Interface replacements in a minibinder designed against adenosylcobinamide kinase

The starting design was a 66-residue minibinder that lay against adenosylcobinamide kinase from Sediminispirochaeta, mainly through its second helix and its C-terminal strand. Because all structures and outcomes were computed, the effects described may not match what experiments would find.

Target sequence (possibly one domain of the enzyme): MGHLTLVLGGTKSGKTGWAQKRAAEREKQTGKTILYLATAQGLDPGMEERIRHHRASRPDSWITVEEPYFVADVLDEAARDKGAVILDCLTLLATNIILMKGEAPDPKEAQKAVLAEVEAIISASRRIEPELIIVSNYVEAGLVSPTPLGGMFQDIAGLSHQLIARHADEVVYMIAGIANTLKGQRQ

Starting binder sequence: MELYVRVFDKDTEAVSEDIKDFVEVLGMVDGELDVKASIKDALKVLNLLHKLEQADKDLEFEYEFR

Structure prediction before any mutation:
């Protein structure tokens, strides 16, 4: 049974670097490559060409899968034989699901849909062998949004983080490049 | 109701050019680019920025809905 880790932080906190460093340790320990699970959607060829890929910040040997909605399915299908999985990021996953409901989504339906996928991800983490490292932005501590959608996003992100943290083996909060262990082994 | 994004990068002019078709630029100073997008363009903008962030270790962004 794999290890479930949640890494939280704000912009420029070091959360992505920490997750990649942890995954690299798992690659070395296991001799197995890493699954980088991006929640960004695929771009059309013209758009991809406009965005130059000079160099990815992660090793070329890692396997990238893009899945904006059904992350648990990817975990069940592709995490076998991997040293670790990075989910980057939960906040964008929530945004994808919320806006799939349209431009004025019903808060209760949006919350239900996001939390159902979060629960599925947690369940899948129990079925797979590699560590699942979930990267997420700590948006719920931001200013109160003046719009219903902004408030919905913050509320759903906060509920998702609480649900994952309840089941996680390790929770790390990144402040100024320094890892603070909130749950699990001290680092 | 709109998406607001703050982007941090060494070359904010290049980032601005990559996303210009989908946003209104609100400001650009000292490695910070502030933009807004309509809600119907929000996912396109966020997906573009996330992919740029994957390719450029110096790029980071945060967003909110207003």
């Amino acid at each position: 049974m794999g290890h479930l880790t949640l890494v939280l932080g704000g912009t420029k906190s070091g959360k992505t670097g920490w997750a990649q460093k942890r995954a690299a340790e798992r690659e070395k320990q296991t001799g197995k490559t890493i699954l980088y699970l991006a929640t960004a959607q695929g771009l059309d060829p013209g758009m991809e060409e406009r965005i130059r890929h000079h160099r990815a910040s992660r090793p070329d040997s890692w396997i990238t899968v893009e899945e904006p909605y059904f992350v648990a399915d990817v975990l069940d299908e592709a995490a076998r034989d991997k040293g670790a999985v990075i989910l980057d990021c939960l906040t964008l996953l929530a945004t994808n699901i919320i806006l799939m409901k349209g431009e004025a989504p019903d808060p209760k339906e949006a919350q239900k849909a996001v939390l159902a996928e979060v629960e599925a991800i947690i369940s899948a983490s129990r079925r797979i062998e590699p560590e699942l490292i979930i990267v997420s932005n700590y948006v719920e501590a931001g200013l109160v949004s003046p719009t219903p959608l902004g408030g919905m996003f913050q509320d759903i992100a906060g509920l998702s983080h609480q649900l994952i943290a309840r089941h996680a083996d390790e929770v790390v909060y990144m402040i100024a490049g320094i890892a603070n262990t909130l749950k699990g082994q001290r680092q | 109701m709109e998406l607001y994004v703050r982007v941090f990068d060494k070359d904010t002019e290049a980032v601005s050019e990559d996303i210009k078709d989908f946003v209104e630029v609100l400001g650009m100073v000292d490695g910070e680019l502030d933009v807004k997008a309509s809600i119907k363009d929000a996912l396109k903008v966020l997906n573009l920025l996330h992919k740029l962030e994957q390719a450029d270790k110096d790029l980071e962004f945060e967003y909110e809905f207003r």

Along the binder's second helix, Leu43 and Leu46 covered a largely nonpolar target surface formed by Leu92, Thr95, Asn96 and Leu99. Farther along, binder His50 reached target Asp88, and binder Lys51 formed salt bridges with target Glu48 and Glu66. From the strand, binder Tyr63 and Phe65 met target Phe153 and its neighbors, while binder Phe8 and Glu60 rested on the target loop bearing Thr11 and Lys12. Each mutant was made from the best design so far and compared with it.

The first mutant carried N47H in the second helix, where Asn47 had touched target Gln41 and hydrogen-bonded to its backbone. Predicted affinity rose sharply, and the replacement was kept. His47 preserved that bond, added one to target Asn96 and packed against target Ala40 and Leu92. The imidazole ring probably suited this mixed site because it offers both polar nitrogens and a flat packing face.

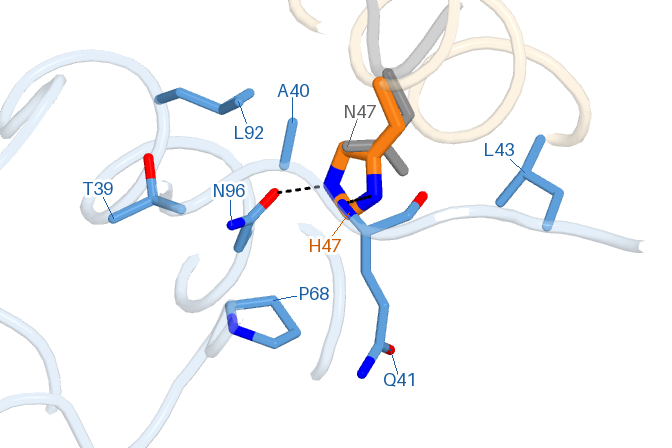
N47H beside target Ala40, Gln41, Leu92 and Asn96, with the old side chain in gray, the new one in orange and target residues in blue. In every panel, a dashed line is a polar contact in that particular model; the text goes by what most predictions agree on, which may be fewer bonds.

Q54L changed a residue near the end of the same helix that lay against target Tyr36. This mutant outperformed the best design so far in silico and took its place. Leu54 retained the contact, and a hydrocarbon side chain was probably a better partner for the aromatic ring than a polar amide.

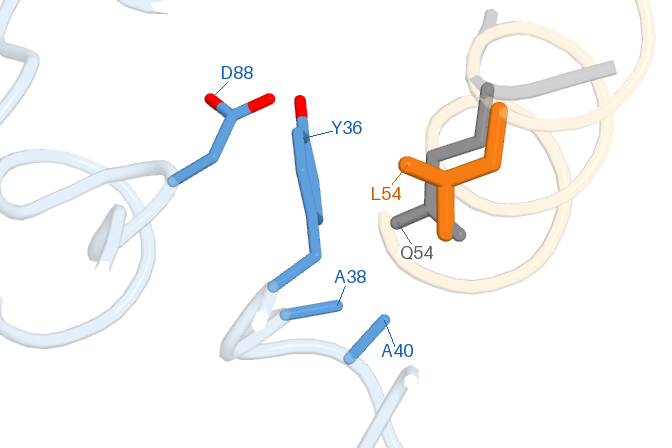
Q54L with target Tyr36, Ala38, Ala40 and Asp88.

L52W and K57F were introduced together. Helical Leu52 had packed against target Ile51, while Lys57, in the following loop, had only grazed target Arg58. Predicted affinity fell steeply, and no reliable binding arrangement emerged. Either bulky ring might have crowded the interface, but their effects could not be separated.

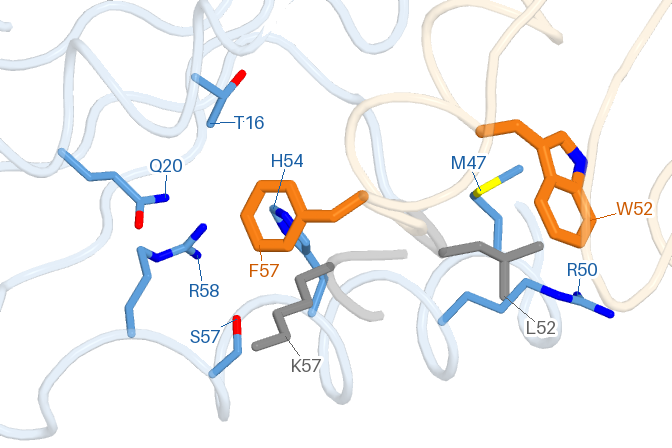
L52W and K57F near target Met47, His54, Ser57 and Arg58.

Another mutant paired D11T, at a loop residue without lasting target contact, with H47F, at the histidine bridging target Gln41 and Asn96. The pair was expected to reduce affinity greatly, and the binder could not be placed with confidence. Phenylalanine cannot form the histidine's side-chain hydrogen bonds, which made it the likelier cause, although D11T was not tested alone.

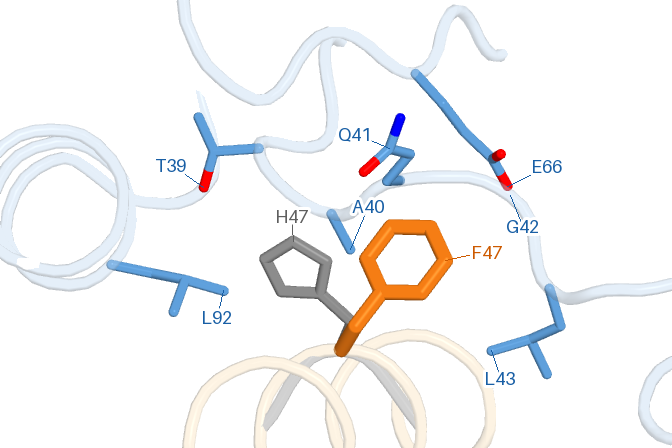
H47F, overlaid on the earlier design's pose, with target Ala40, Gln41 and Leu92.

H47Y replaced that same bridging histidine on its own. Predicted affinity was much lower. Tyr47 still packed against target Ala40 and Leu92 and bonded to Asn96, but the hydrogen bond to the Gln41 backbone was gone. The site seemed to favor a compact side chain able to reach both polar partners.

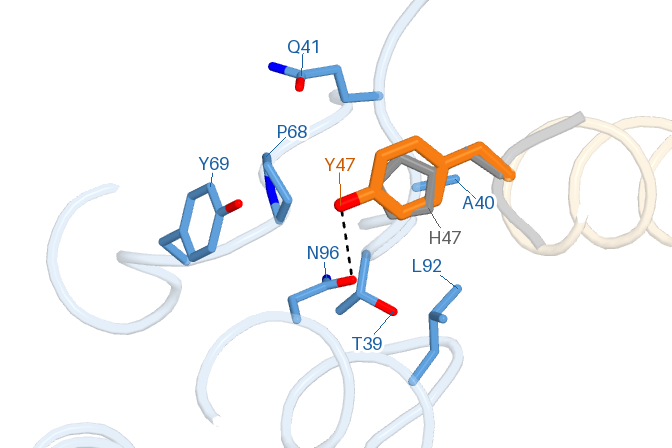
H47Y among target Ala40, Gln41, Leu92 and Asn96.

L46H altered the neighboring helical leucine, which had rested on target Leu92. The mutant underperformed badly in silico, and its position on the target was uncertain. A polar ring was probably a poor substitute in a contact between aliphatic side chains.

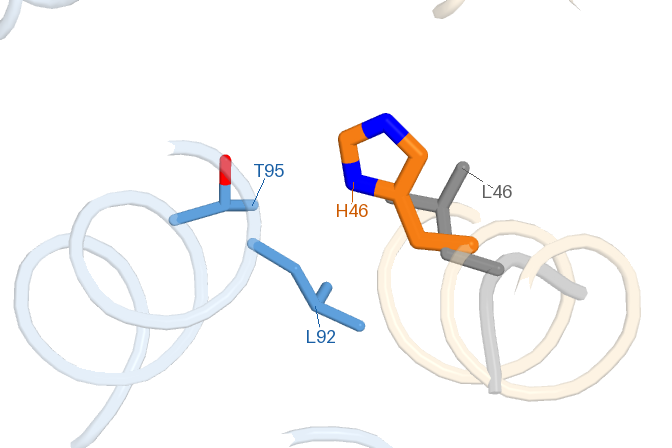
L46H next to target Leu92 and Thr95.

F8M and Y63D together changed aromatic residues on the binder's strands. Phe8 had covered target Thr11 and Lys12, and Tyr63 had packed against target Thr95 and Phe153 while hydrogen-bonding to Thr95 and the Thr91 backbone. Predicted affinity fell a long way, with no dependable model of the complex. A short, charged aspartate would be unlikely to reproduce the tyrosine's contacts, but losing Phe8 may also have contributed.

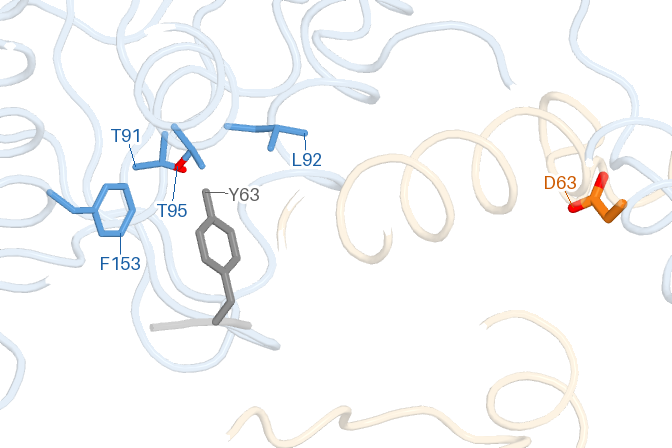
Y63D, superimposed on the earlier design's pose, with target Thr91, Thr95 and Phe153.

A55S was made at the end of the second helix, where alanine had only brushed target Ala56 and Arg58. Predicted affinity was essentially unchanged, so the alanine stayed. Ser55 touched target Ile51 and bonded to its backbone, and a main-chain bond to target Arg55 appeared. These gains may have been offset by the loss of contact between binder Phe22 and target Met47.

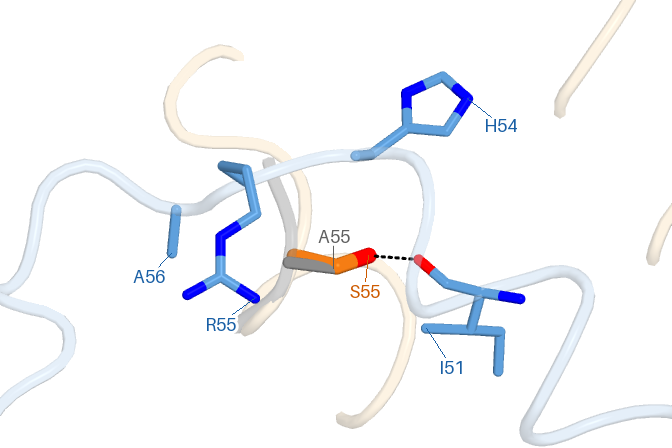
A55S with target Ile51, His54, Arg55 and Ala56.

L54F exchanged the leucine lying against target Tyr36. This replacement was expected to reduce affinity. Phe54 still met the tyrosine, but binder Phe22, Glu62 and Tyr63 lost packing with target Met47, Thr11 and Thr95, respectively. The larger ring may have shifted the binder, suggesting that size mattered here as well as hydrophobicity.

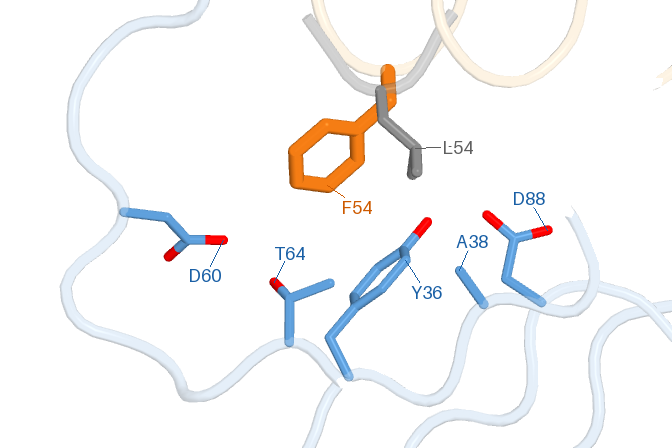
L54F near target Tyr36, Ala38 and Asp88.

V15D, in the first helix, was combined with K57Q. Val15 had made only slight contact with target Arg55, as had Lys57 with target Arg58. Predicted affinity was far lower. Asp15 found no stable partner and Gln57 merely skimmed target Gln20, and such small contact changes did not explain the result.

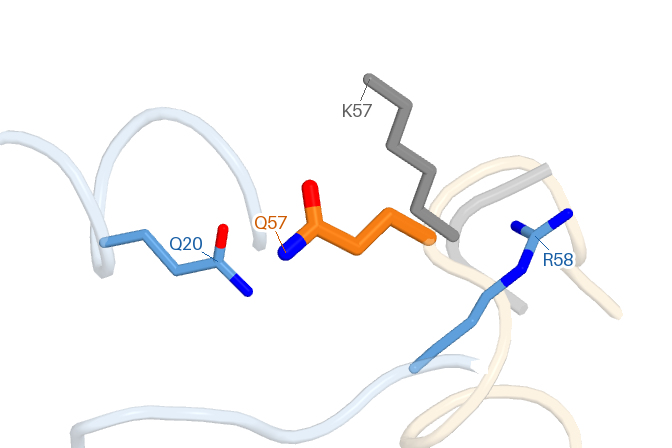
K57Q with target Gln20 and Arg58.

R66M replaced the binder's C-terminal residue, which had scarcely reached target Thr147. The mutant performed about equally in silico and was not retained. Met66 packed against target Pro146, but this contact at the rim of the interface apparently added little.

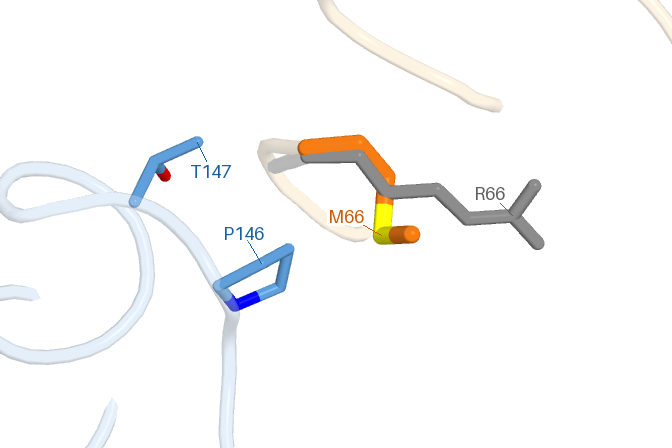
R66M beside target Pro146 and Thr147.

E17Q altered a first-helix glutamate with no persistent target contact. Predicted affinity held level, and the glutamate was kept. Gln17 likewise stayed clear of the target, which probably explained why removing the charge mattered so little.

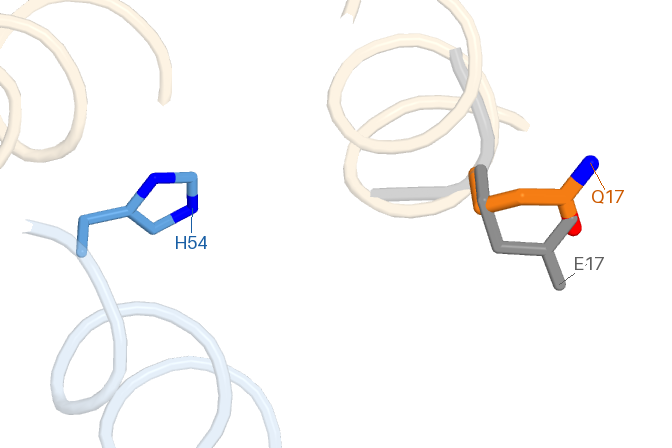
E17Q and target His54.

The next mutant combined D18Q and H50K. Asp18, in the first helix, had lightly touched target Met47, Arg50 and His54. Binder His50 had packed against target Ala40, Asp88 and Leu92 and bonded to the Asp88 backbone. Predicted affinity rose, and both replacements entered the best design so far. Lys50 kept the Ala40 and Leu92 contacts and formed a salt bridge with Asp88, whereas Gln18 made no steady contact. The new charge pair was a plausible explanation, though neither replacement was isolated.

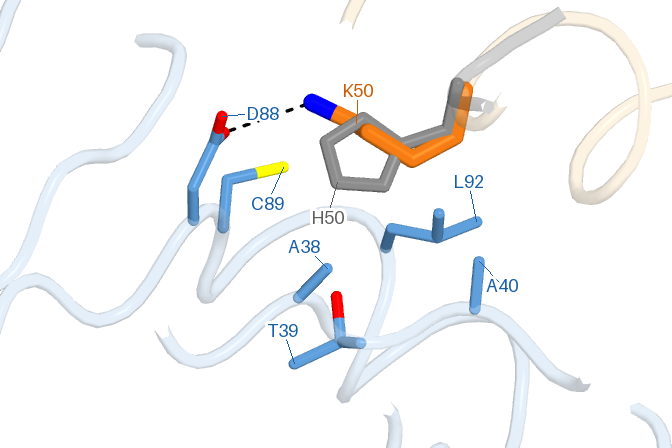
H50K with target Ala40, Asp88 and Leu92.

L46P returned to the leucine packed against target Leu92. Predicted affinity was drastically lower, and no convincing complex was obtained. Like histidine at this position, proline probably failed to preserve the leucine's packing, and its lack of a backbone NH could also have distorted the helix.

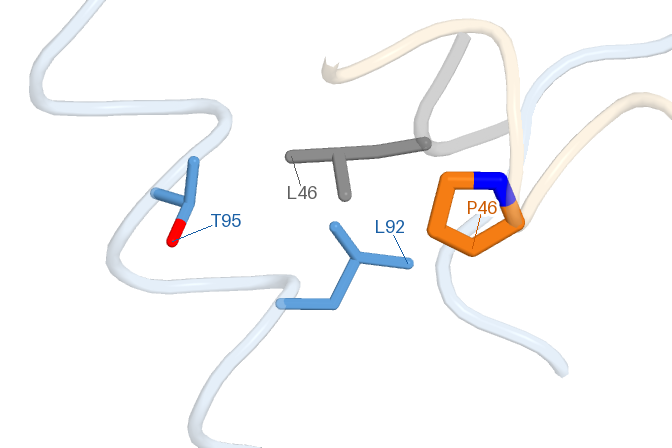
L46P, placed on the earlier design's pose, with target Leu92 and Thr95.

L54Q was then tested with A55E. Leu54 by now lay against target Tyr36 and Arg58, and Ala55 made main-chain bonds with target Arg55 and Ala56. The mutant underperformed in silico. Gln54 kept both neighbors and hydrogen-bonded to Arg58, and Glu55 touched target Ile51, but binder His47 lost its hold on target Gln41. The result agreed with the earlier preference for leucine at position 54, although A55E may have shared responsibility.

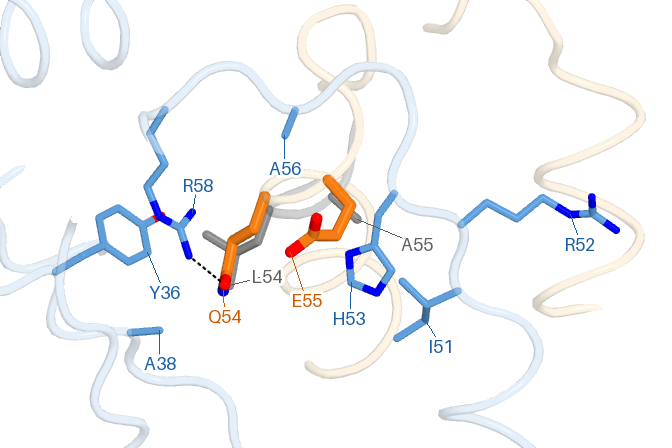
L54Q and A55E with target Tyr36, Ile51, Ala56 and Arg58.

F8N changed the first-strand phenylalanine that covered target Thr11 and Lys12. Predicted affinity fell. Asn8 hardly reached Lys12, and packing shifted elsewhere, with binder Leu43 leaving target Thr95. The small amide apparently could not supply the broad nonpolar surface that the ring had offered this loop.

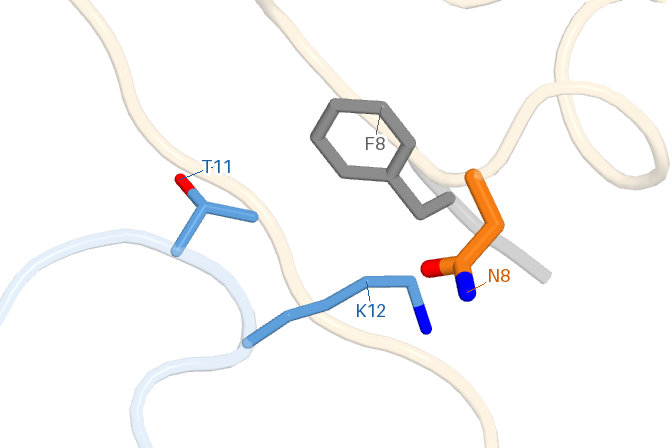
F8N beside target Thr11 and Lys12.

F65L altered a residue of the C-terminal strand that had contacted target Thr95, Leu99, Leu149 and Phe153 and bonded to Ser145 through its backbone. Predicted affinity was lower with leucine. Leu65 retained Leu149 and Phe153 and gained a main-chain bond to target Gly150, but lost the other partners. It was probably too small to span this hydrophobic patch.

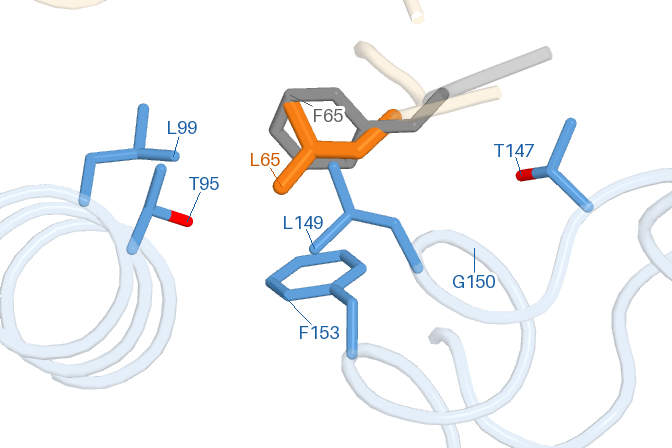
F65L among target Thr95, Leu99, Leu149 and Phe153.

L48Y was paired with K57V. Helical Leu48 had packed against target Met47, while Lys57 had touched target Ser57 and made a main-chain bond with target Arg55. The combination was expected to reduce affinity strongly. Val57 kept those contacts and Tyr48 additionally reached target Leu43 and Ile51, yet binder Met1 and Ile39 lost contact with target Leu149. The tyrosine may have tilted the binder, but an effect of losing Lys57 could not be excluded.

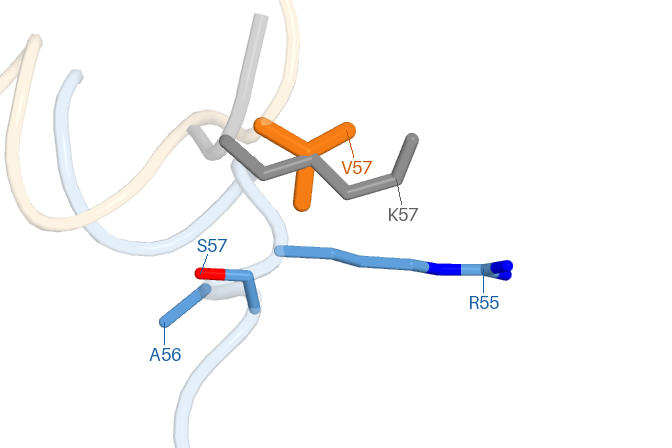
K57V with target Arg55, Ala56 and Ser57.

The best design overall carried D18Q, N47H, H50K and Q54L. Its interface was modeled with confidence, and its predicted affinity was much higher than that of the starting design.

Final binder sequence: MELYVRVFDKDTEAVSEQIKDFVEVLGMVDGELDVKASIKDALKVLHLLKKLELADKDLEFEYEFR

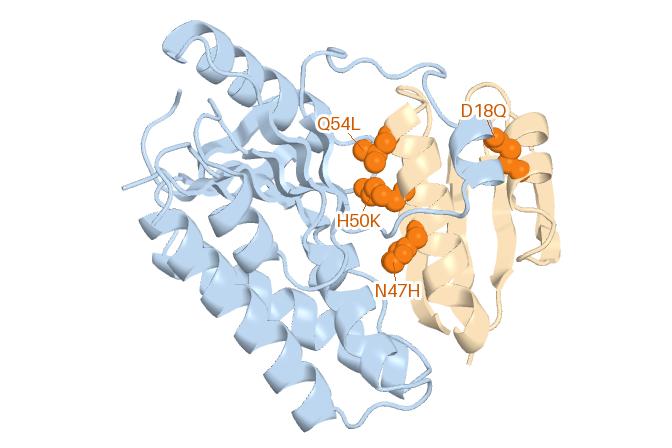
The final complex, with the target in pale blue, the binder in pale orange and side chains that differ from the start as orange spheres.

The predictions favored a binder whose second helix combined nonpolar packing with well-placed polar groups. They favored histidine at binder position 47 to bridge target Gln41 and Asn96, leucine at 46 against target Leu92, and leucine at 54 against target Tyr36. Lysine at 50, opposite target Asp88, was favored as part of a pair with Gln18. On the strands, phenylalanine was preferred at 8, over target Thr11 and Lys12, and at 65, in the patch around target Leu99 and Phe153. Binder Leu43, Lys51 and Tyr63 also carried the modeled interface but were never varied alone.

The predictions argued against six-membered aromatic rings at binder positions 47 and 54, histidine or proline at 46, and shrinking Phe8 or Phe65. Every mutant that replaced binder Lys57 had far lower predicted affinity, though each carried a second change. The single replacements tried at 17, 55 and 66 offered no predicted advantage, even when they added contacts.